The starting design was a nanobody (VHH) set against the ribonuclease VapC, with all three CDR loops meeting the target.

Target sequence: MPDAVTTLVDANVLIDVMSGDPANHAGSRRALAIAASEGPVAINPIVYAEVSTPFGSADAVDRALASMELARLDLPWSAAYRTSQAFLAYRRAGGSRRSPLPDFYIGAHAELAGLRLLTRDNARYATYFPTVELMAP

Starting nanobody: EVQLVESGGGLVQPGGSLTLSCAASGFTFDTNHMAWYRQAPGKKRELVAFINLLGQTRYMDSVKGRFTISRDNAKNSVYLQMNSLRAEDTAVYYCAAEWLLTGEESWGQGTLVTVSS

Backbone model:
Amino acid sequence: MPDAVTTLVDANVLIDVMSGDPANHAGSRRALAIAASEGPVAINPIVYAEVSTPFGSADAVDRALASMELARLDLPWSAAYRTSQAFLAYRRAGGSRRSPLPDFYIGAHAELAGLRLLTRDNARYATYFPTVELMAP
Amino acid sequence: EVQLVESGGGLVQPGGSLTLSCAASGFTFDTNHMAWYRQAPGKKRELVAFINLLGQTRYMDSVKGRFTISRDNAKNSVYLQMNSLRAEDTAVYYCAAEWLLTGEESWGQGTLVTVSS
């Protein structure tokens, strides 16, 4: 068997597929299929919360996620300090309009757990988590 | 076995209305995108209306404001309300289900809509 690569999936990729977004959904679906062929594909509680907002119930979210065969990883406490360091670097670089703290926790999770990160938003993760292997749709 | 069965087609005068129905079975209905396609003789099949698993919709330009797609997950059904029908809407209408992960589609057998004086 080839060495498995575990992939953490950002909410934007899942939302593309779940919405059928005409610009992005084919690319995002293809990327998920490739990632699944190379190892487990997973989400964490932050990603769950982000994809849940357009659903009417947790049962509906759970059924949709189950149909996509996504594993669920706990959000590690050990990534919390790294998250704050990344956010501070962002603020020092002039990032003041919004708090991207959830994105920094996702990046820190991937970094500390050695996960590849599948996302359409590569630039922020590449800047603040340069050792994380990034996968784009 | 996945099955999609369309009904409600028929003959209607220009300006009239029809409601098409599609009954689905053999799969978990609320984890799919659903669509209506149509095909006139000698023409390519075209997407008419799309509804994702969340109930969000989109339409081809020529039917916007006239057609409404809806779904009832409790009844495993999808509908196409067609108003202000025109001769150019004459076609066989097909219900389709699209799987989230694979993008594969399952199709019904179609229902004929004829718009004629």
């Amino acid at each position: 068997m080839p060495d498995a690569v575990t992939t953490l999936v950002d909410a934007n990729v899942l939302i593309d597929v779940m919405s059928g977004d005409p610009a992005n959904h084919a690319g995002s679906r293809r990327a998920l299929a490739i990632a699944a062929s190379e190892g487990p594909v997973a989400i964490n509680p932050i990603v769950y919360a982000e994809v849940s907002t357009p659903f009417g119930s947790a049962d509906a979210v759970d059924r949709a996620l189950a149909s996509m065969e996504l594993a669920r990883l706990d959000l590690p406490w050990s990534a919390a300090y790294r998250t704050s360091q990344a956010f501070l670097a962002y603020r020092r670089a002039g990032g003041s309009r919004r708090s991207p703290l959830p994105d920094f926790y996702i990046g820190a999770h991937a970094e500390l757990a050695g996960l590849r990160l599948l996302t359409r938003d590569n630039a922020r993760y590449a800047t603040y988590f340069p050792t994380v292997e990034l996968m784009a749709p | 076995e996945v099955q999609l069965v369309e009904s409600g087609g028929g003959l209607v005068q220009p300006g009239g209305s029809l409601t098409l129905s599609c009954a689905a079975s053999g799969f978990t209905f609320d984890t799919n995108h659903m669509a209506w396609y149509r095909q006139a003789p000698g023409k390519k099949r075209e997407l008419v209306a799309f509804i994702n698993l969340l109930g969000q919709t989109r339409y081809m330009d020529s039917v916007k404001g006239r057609f409404t797609i809806s779904r009832d997950n409790a009844k495993n059904s999808v509908y196409l309300q067609m108003n202000s029908l025109r001769a150019e809407d004459t076609a066989v209408y097909y219900c389709a289900a699209e799987w989230l992960l694979t993008g594969e589609e399952s199709w019904g057998q179609g229902t004929l809509v004829t718009v004629s004086s």

At the centre, binder His33, Phe50, Asn52, Leu53 and Arg58 gathered around target residues Val17 to Pro22, where a helix ran into a loop. CDR1 also reached target Arg63 and Ser67, CDR2 reached target Pro54 and Phe55, and CDR3 met target Val17, Arg29 and Met68. Numbering is sequential along each chain and follows no antibody scheme. All structures and binding changes were predicted by a computational model, and none was measured.

The first variant of the binder was Leu54Ile/Arg58Tyr. Leu54 had rested on target Pro54 and Phe55, while Arg58 had touched target Pro22 and hydrogen-bonded to the Gly20 backbone. The variant ranked lower than the parent sequence, meaning the best design so far. It could not be placed reliably, so no contacts explained the loss.

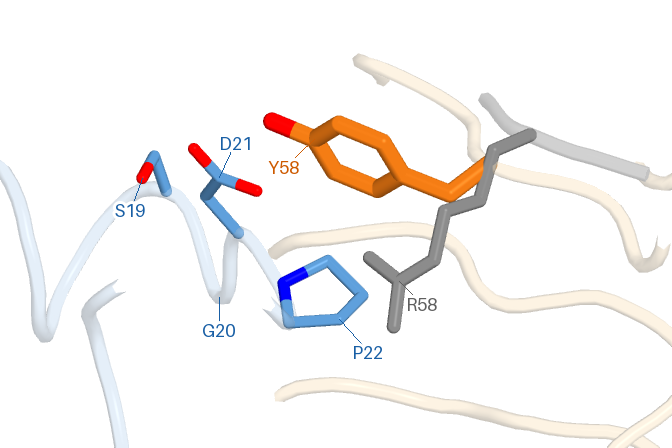
Arg58Tyr near target Gly20 and Pro22, with the old side chain gray, the new one orange and target residues blue. These views use one predicted model apiece and draw its polar contacts as dashes; only those that persist from model to model count as bonds in the text.

Asp30Trp/Asn52Glu replaced an aspartate salt-bridged to target Arg63 and an asparagine hydrogen-bonded to the backbone of target Ser19. Predicted affinity decreased sharply, and no trustworthy pose emerged. Losing a charge pair, or bringing a carboxylate near backbone carbonyls, could have been costly.

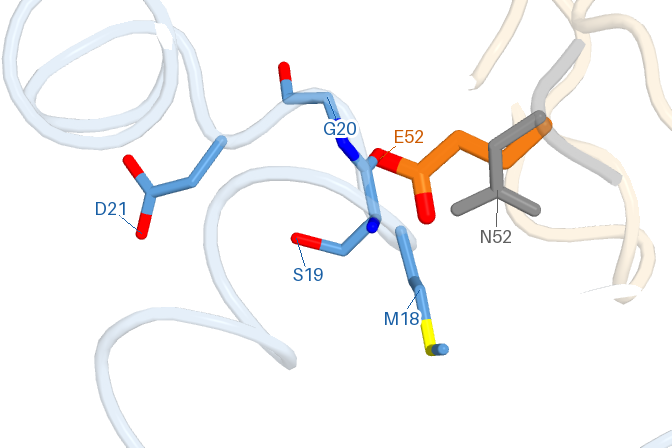
Asn52Glu, laid onto the earlier design's pose, beside target Met18 to Asp21.

In Asp30Glu/Leu100Gln, the acid paired with target Arg63 grew longer, and a leucine lying on target Val17 and Met68 became polar. This pair came out far behind in the prediction. Its placement was uncertain, though an amide plausibly suited that nonpolar patch poorly.

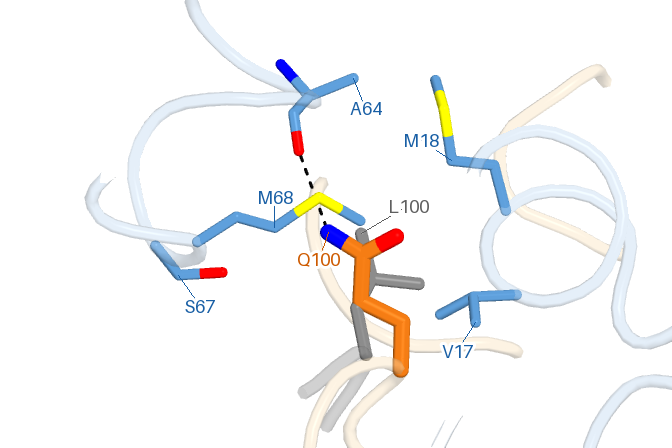
Leu100Gln among target Val17, Met18 and Met68.

Asn52Ser/Gln56Asn shortened two side chains near target Ser19, which Asn52 had hydrogen-bonded and Gln56 had only grazed. The variant ranked far higher and became the parent sequence. Ser52 lacked the hydrogen bond, and binder His33 left target Gly20, but Ser52 and Asn56 both lay against Ser19, and binder Leu54 gained target Met18 and Ser19. Smaller residues probably let CDR2 settle more closely around the helix end.

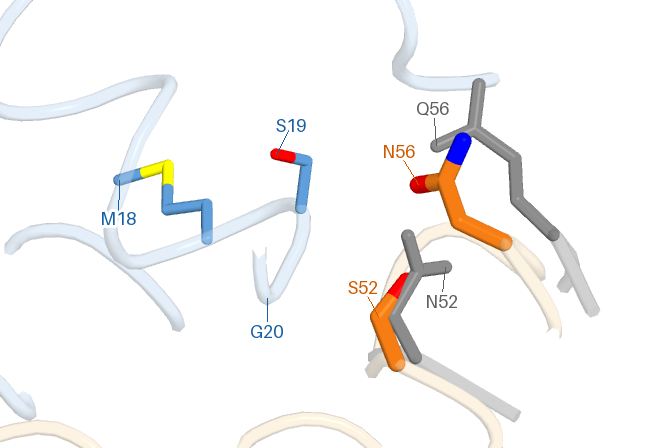
Asn52Ser/Gln56Asn beside target Met18, Ser19 and Gly20.

Next came Ser52Asn/Trp99Tyr, at a serine touching target Ser19 and a tryptophan just brushing target Arg29. The mutations were expected to hurt greatly. Tyr99 stayed marginal and Asn52 recovered its hydrogen bond, but binder Leu54 and Asn56 lost their new contacts. This suggested that close packing across the loop was worth more than that bond.

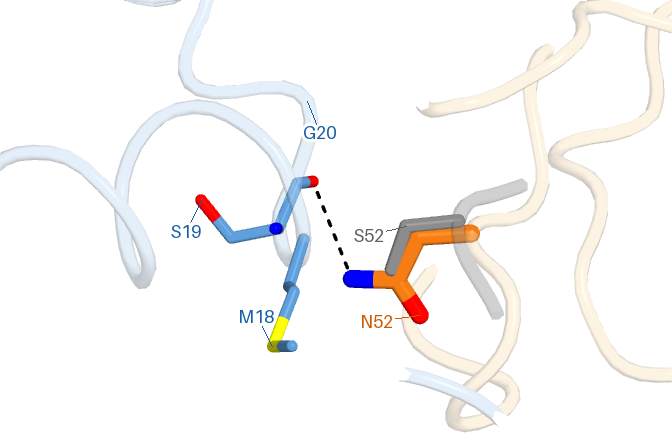
Ser52Asn next to target Met18, Ser19 and Gly20.

Leu54Ile/Leu100Asn altered two leucines. Leu54 had sat among target Met18, Ser19, Pro54 and Phe55, while Leu100 had touched target Met68 and bonded through its backbone to target Arg29. Predicted affinity decreased. Ile54 kept the same neighbours, whereas Asn100 kept the backbone bond but exchanged Met68 for a hydrogen bond to target Ser67. That polar contact may not have repaid the lost hydrophobic one.

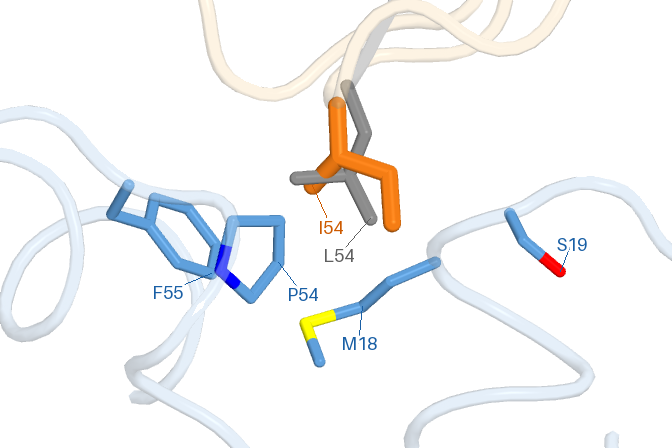
Leu54Ile among target Met18, Ser19, Pro54 and Phe55.

With Arg58Tyr/Trp99Arg, the mutations fell on the arginine that held target Gly20 and Pro22 and the tryptophan at the fringe of target Arg29. The pair came out ahead in the prediction and was carried forward. Tyr58 hydrogen-bonded to the backbone of target Ser19 and lay over Gly20 and Pro22, and binder Leu100 gained target Met18. Arg99 found no lasting partner. A flat ring on a glycine and proline surface was the likelier benefit, although neither mutation was tested alone.

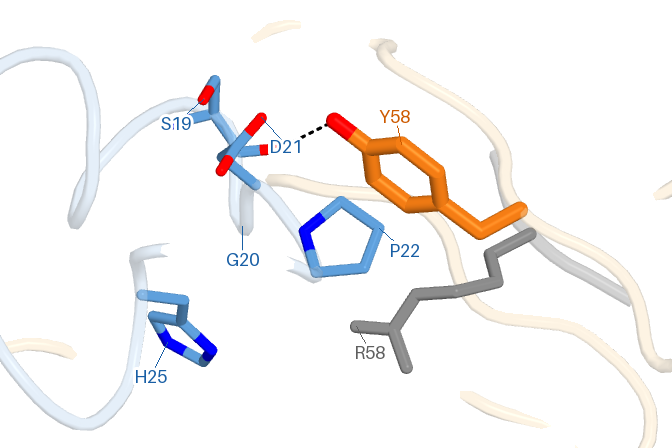
Arg58Tyr alongside target Ser19, Gly20, Pro22 and His25.

Leu53Val/Tyr58Asp trimmed a leucine resting on target Met18 and removed the ring covering target Gly20 and Pro22. It was predicted to be very harmful. Val53 scarcely reached target Met18 and Phe55, and Asp58 only skimmed Pro22, with no bond to Ser19. Both side chains seemed too short for their sites.

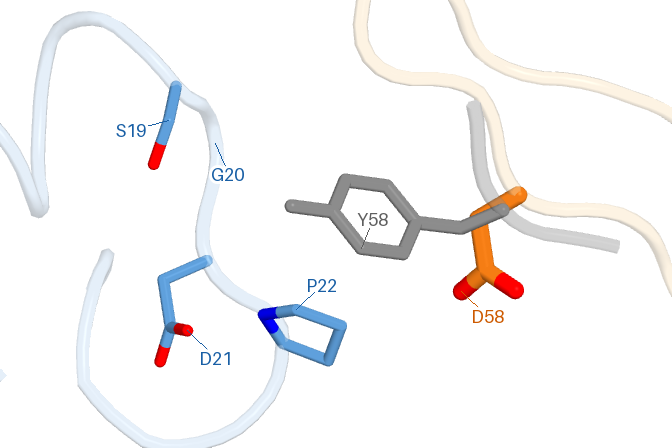
Tyr58Asp near target Ser19 to Pro22.

Thr31Val/Leu54Ser changed a threonine lying on target Arg63 and Ser67 and the leucine spanning target Met18, Ser19, Pro54 and Phe55. The variant ranked lower. Val31 kept its contacts, while Ser54 hydrogen-bonded to the Met18 backbone but packed only against Pro54. Binder Leu100 also lost Met18. Serine probably left too much of this hydrophobic site unfilled.

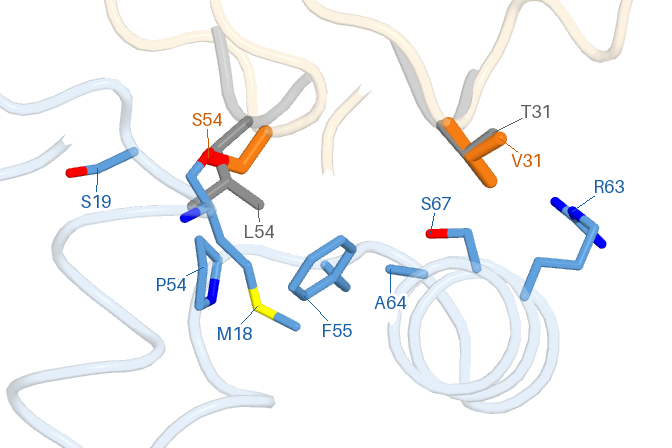
Thr31Val/Leu54Ser with target Met18, Pro54, Phe55, Arg63 and Ser67.

Ser52Leu/Leu54Thr enlarged the serine against target Ser19 and shrank the leucine between target Met18 and Phe55. A large decrease in predicted affinity followed. No dependable pose was found, so crowding at binder position 52 remained only a plausible explanation.

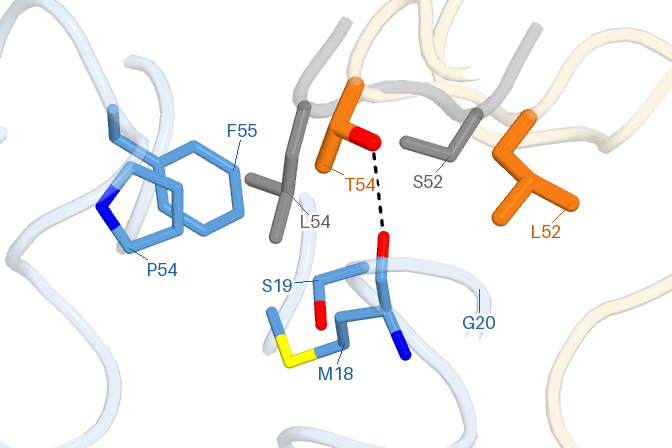
Ser52Leu/Leu54Thr near target Met18, Ser19, Pro54 and Phe55.

In CDR3, Leu100Phe/Gly103Ala added bulk to a leucine on target Val17, Met18 and Met68 and to a glycine hardly touching target Arg29. It ranked far lower. Phe100 kept those partners and made a backbone hydrogen bond to Arg29, which Ala103 also contacted. Elsewhere, however, binder Thr31, Glu98 and Leu101 lost target Ser67, His25 and Glu69, respectively. The extra volume may have displaced its neighbours.

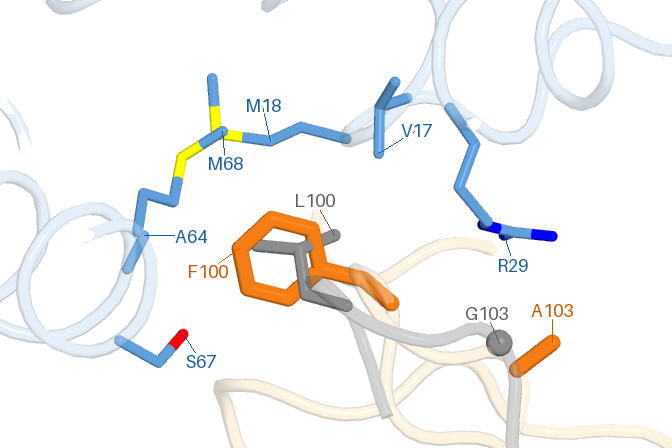
Leu100Phe/Gly103Ala with target Val17, Met18, Arg29 and Met68.

Leu54Trp/Gly103Leu enlarged the leucine by target Met18 and Phe55, along with the same glycine near target Arg29. These mutations were expected to hurt badly. Trp54 reached target Ile15, and Leu103 met target Arg29 and Ala33. Despite further gains nearby, binder Asn56, Leu100 and Leu101 lost target Ser19, Met18 and Glu69, respectively. The added contacts apparently came at the expense of the existing fit.

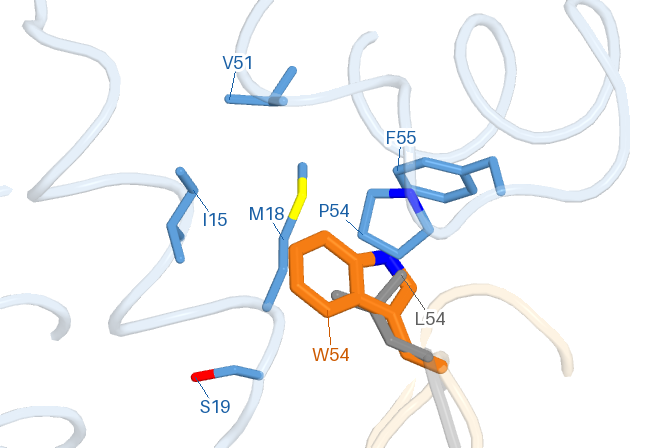
Leu54Trp among target Ile15, Met18, Pro54 and Phe55.

Leu100Val/Leu101Ile put β-branched residues where Leu100 had covered target Val17, Met18 and Met68, and Leu101 had covered target Met68 and Glu69. The exchange was predicted to be about neutral, and the parent sequence stayed. Val100 retained only Val17, but Ile101 touched target Leu32 and Met68, and binder Leu53 gained target Phe55. Hydrophobic packing seemed to have been redistributed at little cost.

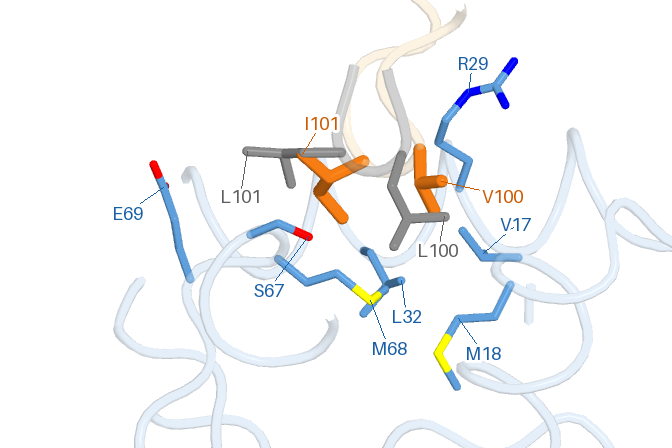
Leu100Val/Leu101Ile beside target Val17, Leu32, Met68 and Glu69.

Ser52Tyr/Tyr58His replaced the serine on target Ser19 and the tyrosine bonded to that residue's backbone. The prediction put it far behind. Tyr52 spread over target Ser19, Gly20 and His25, and CDR2 gained hydrogen bonds elsewhere, but His58 had no stable contact. Binder Phe50, Glu98 and Leu100 lost target Gly20, His25 and Val17, respectively. The ring at position 52 probably intruded on space its neighbours needed.

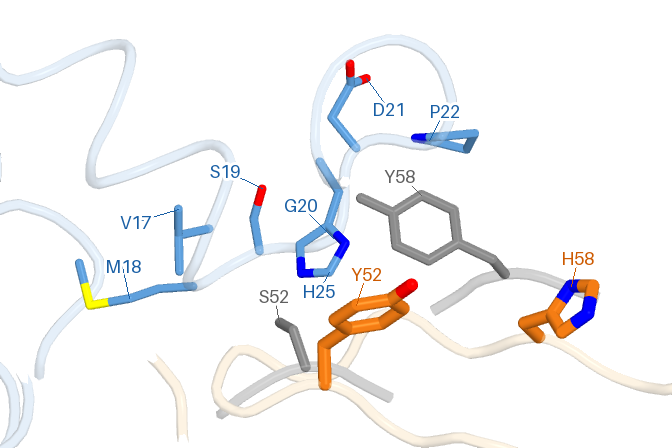
Ser52Tyr/Tyr58His near target Ser19, Gly20, Pro22 and His25.

Both residues mutated in Ser52Asn/Asn56Gly had leaned on target Ser19. Predicted affinity fell steeply. Asn52 bonded to the Ser19 backbone, Gly56 made no steady contact, and binder Leu100 lost target Val17. Binder Leu54 again parted from target Met18 and Ser19, consistent with asparagine at 52 propping the loop away.

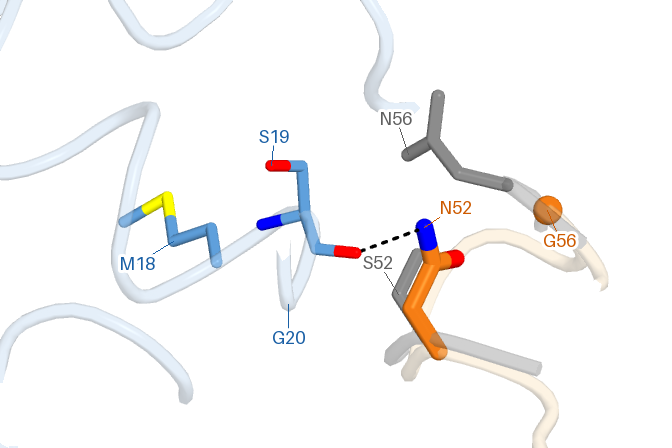
Ser52Asn/Asn56Gly beside target Met18, Ser19 and Gly20.

His33Met/Asn56Ser changed a histidine that touched target Met18 and hydrogen-bonded to the Val17 backbone, plus the asparagine on target Ser19. The variant ranked much lower. Met33 kept Met18 but lost the bond, and binder Leu101 lost target Glu69. Binder Ser56 and Ser52 formed new hydrogen bonds to the backbones of Ser19 and Met18, which perhaps could not replace the histidine's anchoring role.

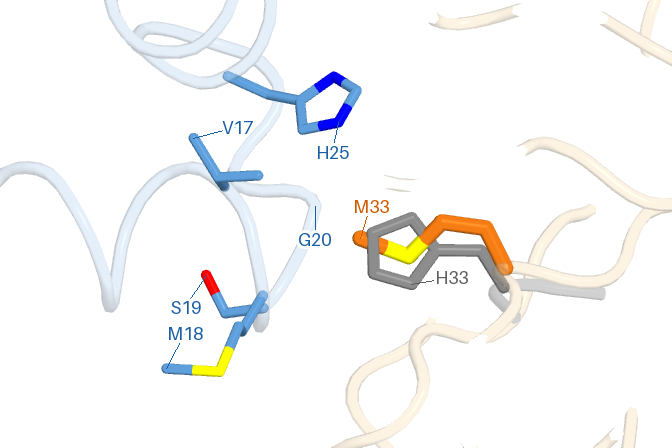
His33Met near target Val17, Met18 and His25.

Ser52Asn/Tyr58Arg restored two starting residues, replacing the serine on target Ser19 and the tyrosine over target Gly20 and Pro22. The reversal was predicted to be strongly harmful. Asn52 and Arg58 regained their original hydrogen bonds, and binder His33 returned to Gly20. Yet binder Leu54 lost target Met18 and Ser19, and binder Asn56 lost Ser19, again suggesting a more loosely seated loop.

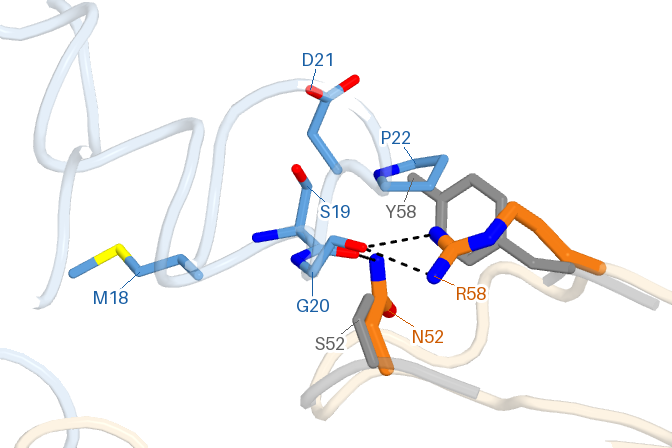
Ser52Asn/Tyr58Arg alongside target Met18 to Pro22.

The best design overall carried Asn52Ser/Gln56Asn/Arg58Tyr/Trp99Arg. It ranked far higher than the start, and its interface was predicted with confidence.

Final nanobody: EVQLVESGGGLVQPGGSLTLSCAASGFTFDTNHMAWYRQAPGKKRELVAFISLLGNTYYMDSVKGRFTISRDNAKNSVYLQMNSLRAEDTAVYYCAAERLLTGEESWGQGTLVTVSS

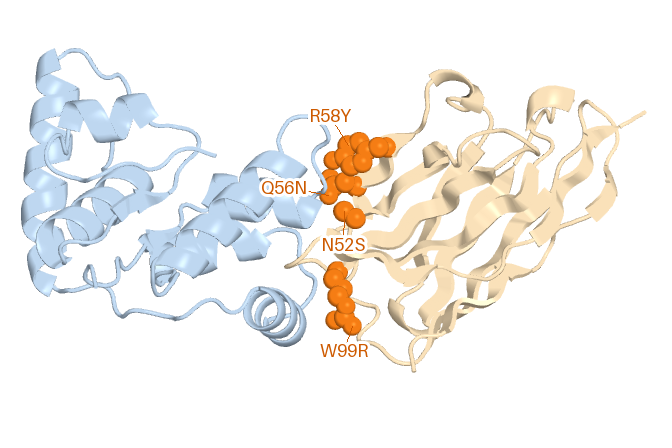
The whole final complex, with the target pale blue, the binder pale orange and side chains that differ from the start as orange spheres.

Because the mutations came in pairs, the preferences of single positions remained inferences. Above all, the predictions favored a close fit around target Val17 to Pro22. On the binder, that meant a small serine at 52 and asparagine at 56 against target Ser19, leucines at 53 and 54 on target Met18, and tyrosine at 58 across target Gly20 and Pro22. Binder His33 supplied a hydrogen bond to the backbone of target Val17.

Around that centre, the favored design placed medium-sized aliphatic residues at binder positions 100 and 101, over the patch formed by target Val17, Met18 and Met68. It also kept binder Asp30 and Glu98 paired with target Arg63 and Arg29. The predictions argued against residues larger than serine at 52, polar or aromatic residues at 100, and giving up His33, Leu54 or Tyr58. An extra hydrogen bond or a bulkier side chain was a poor trade wherever the surrounding packing was lost with it.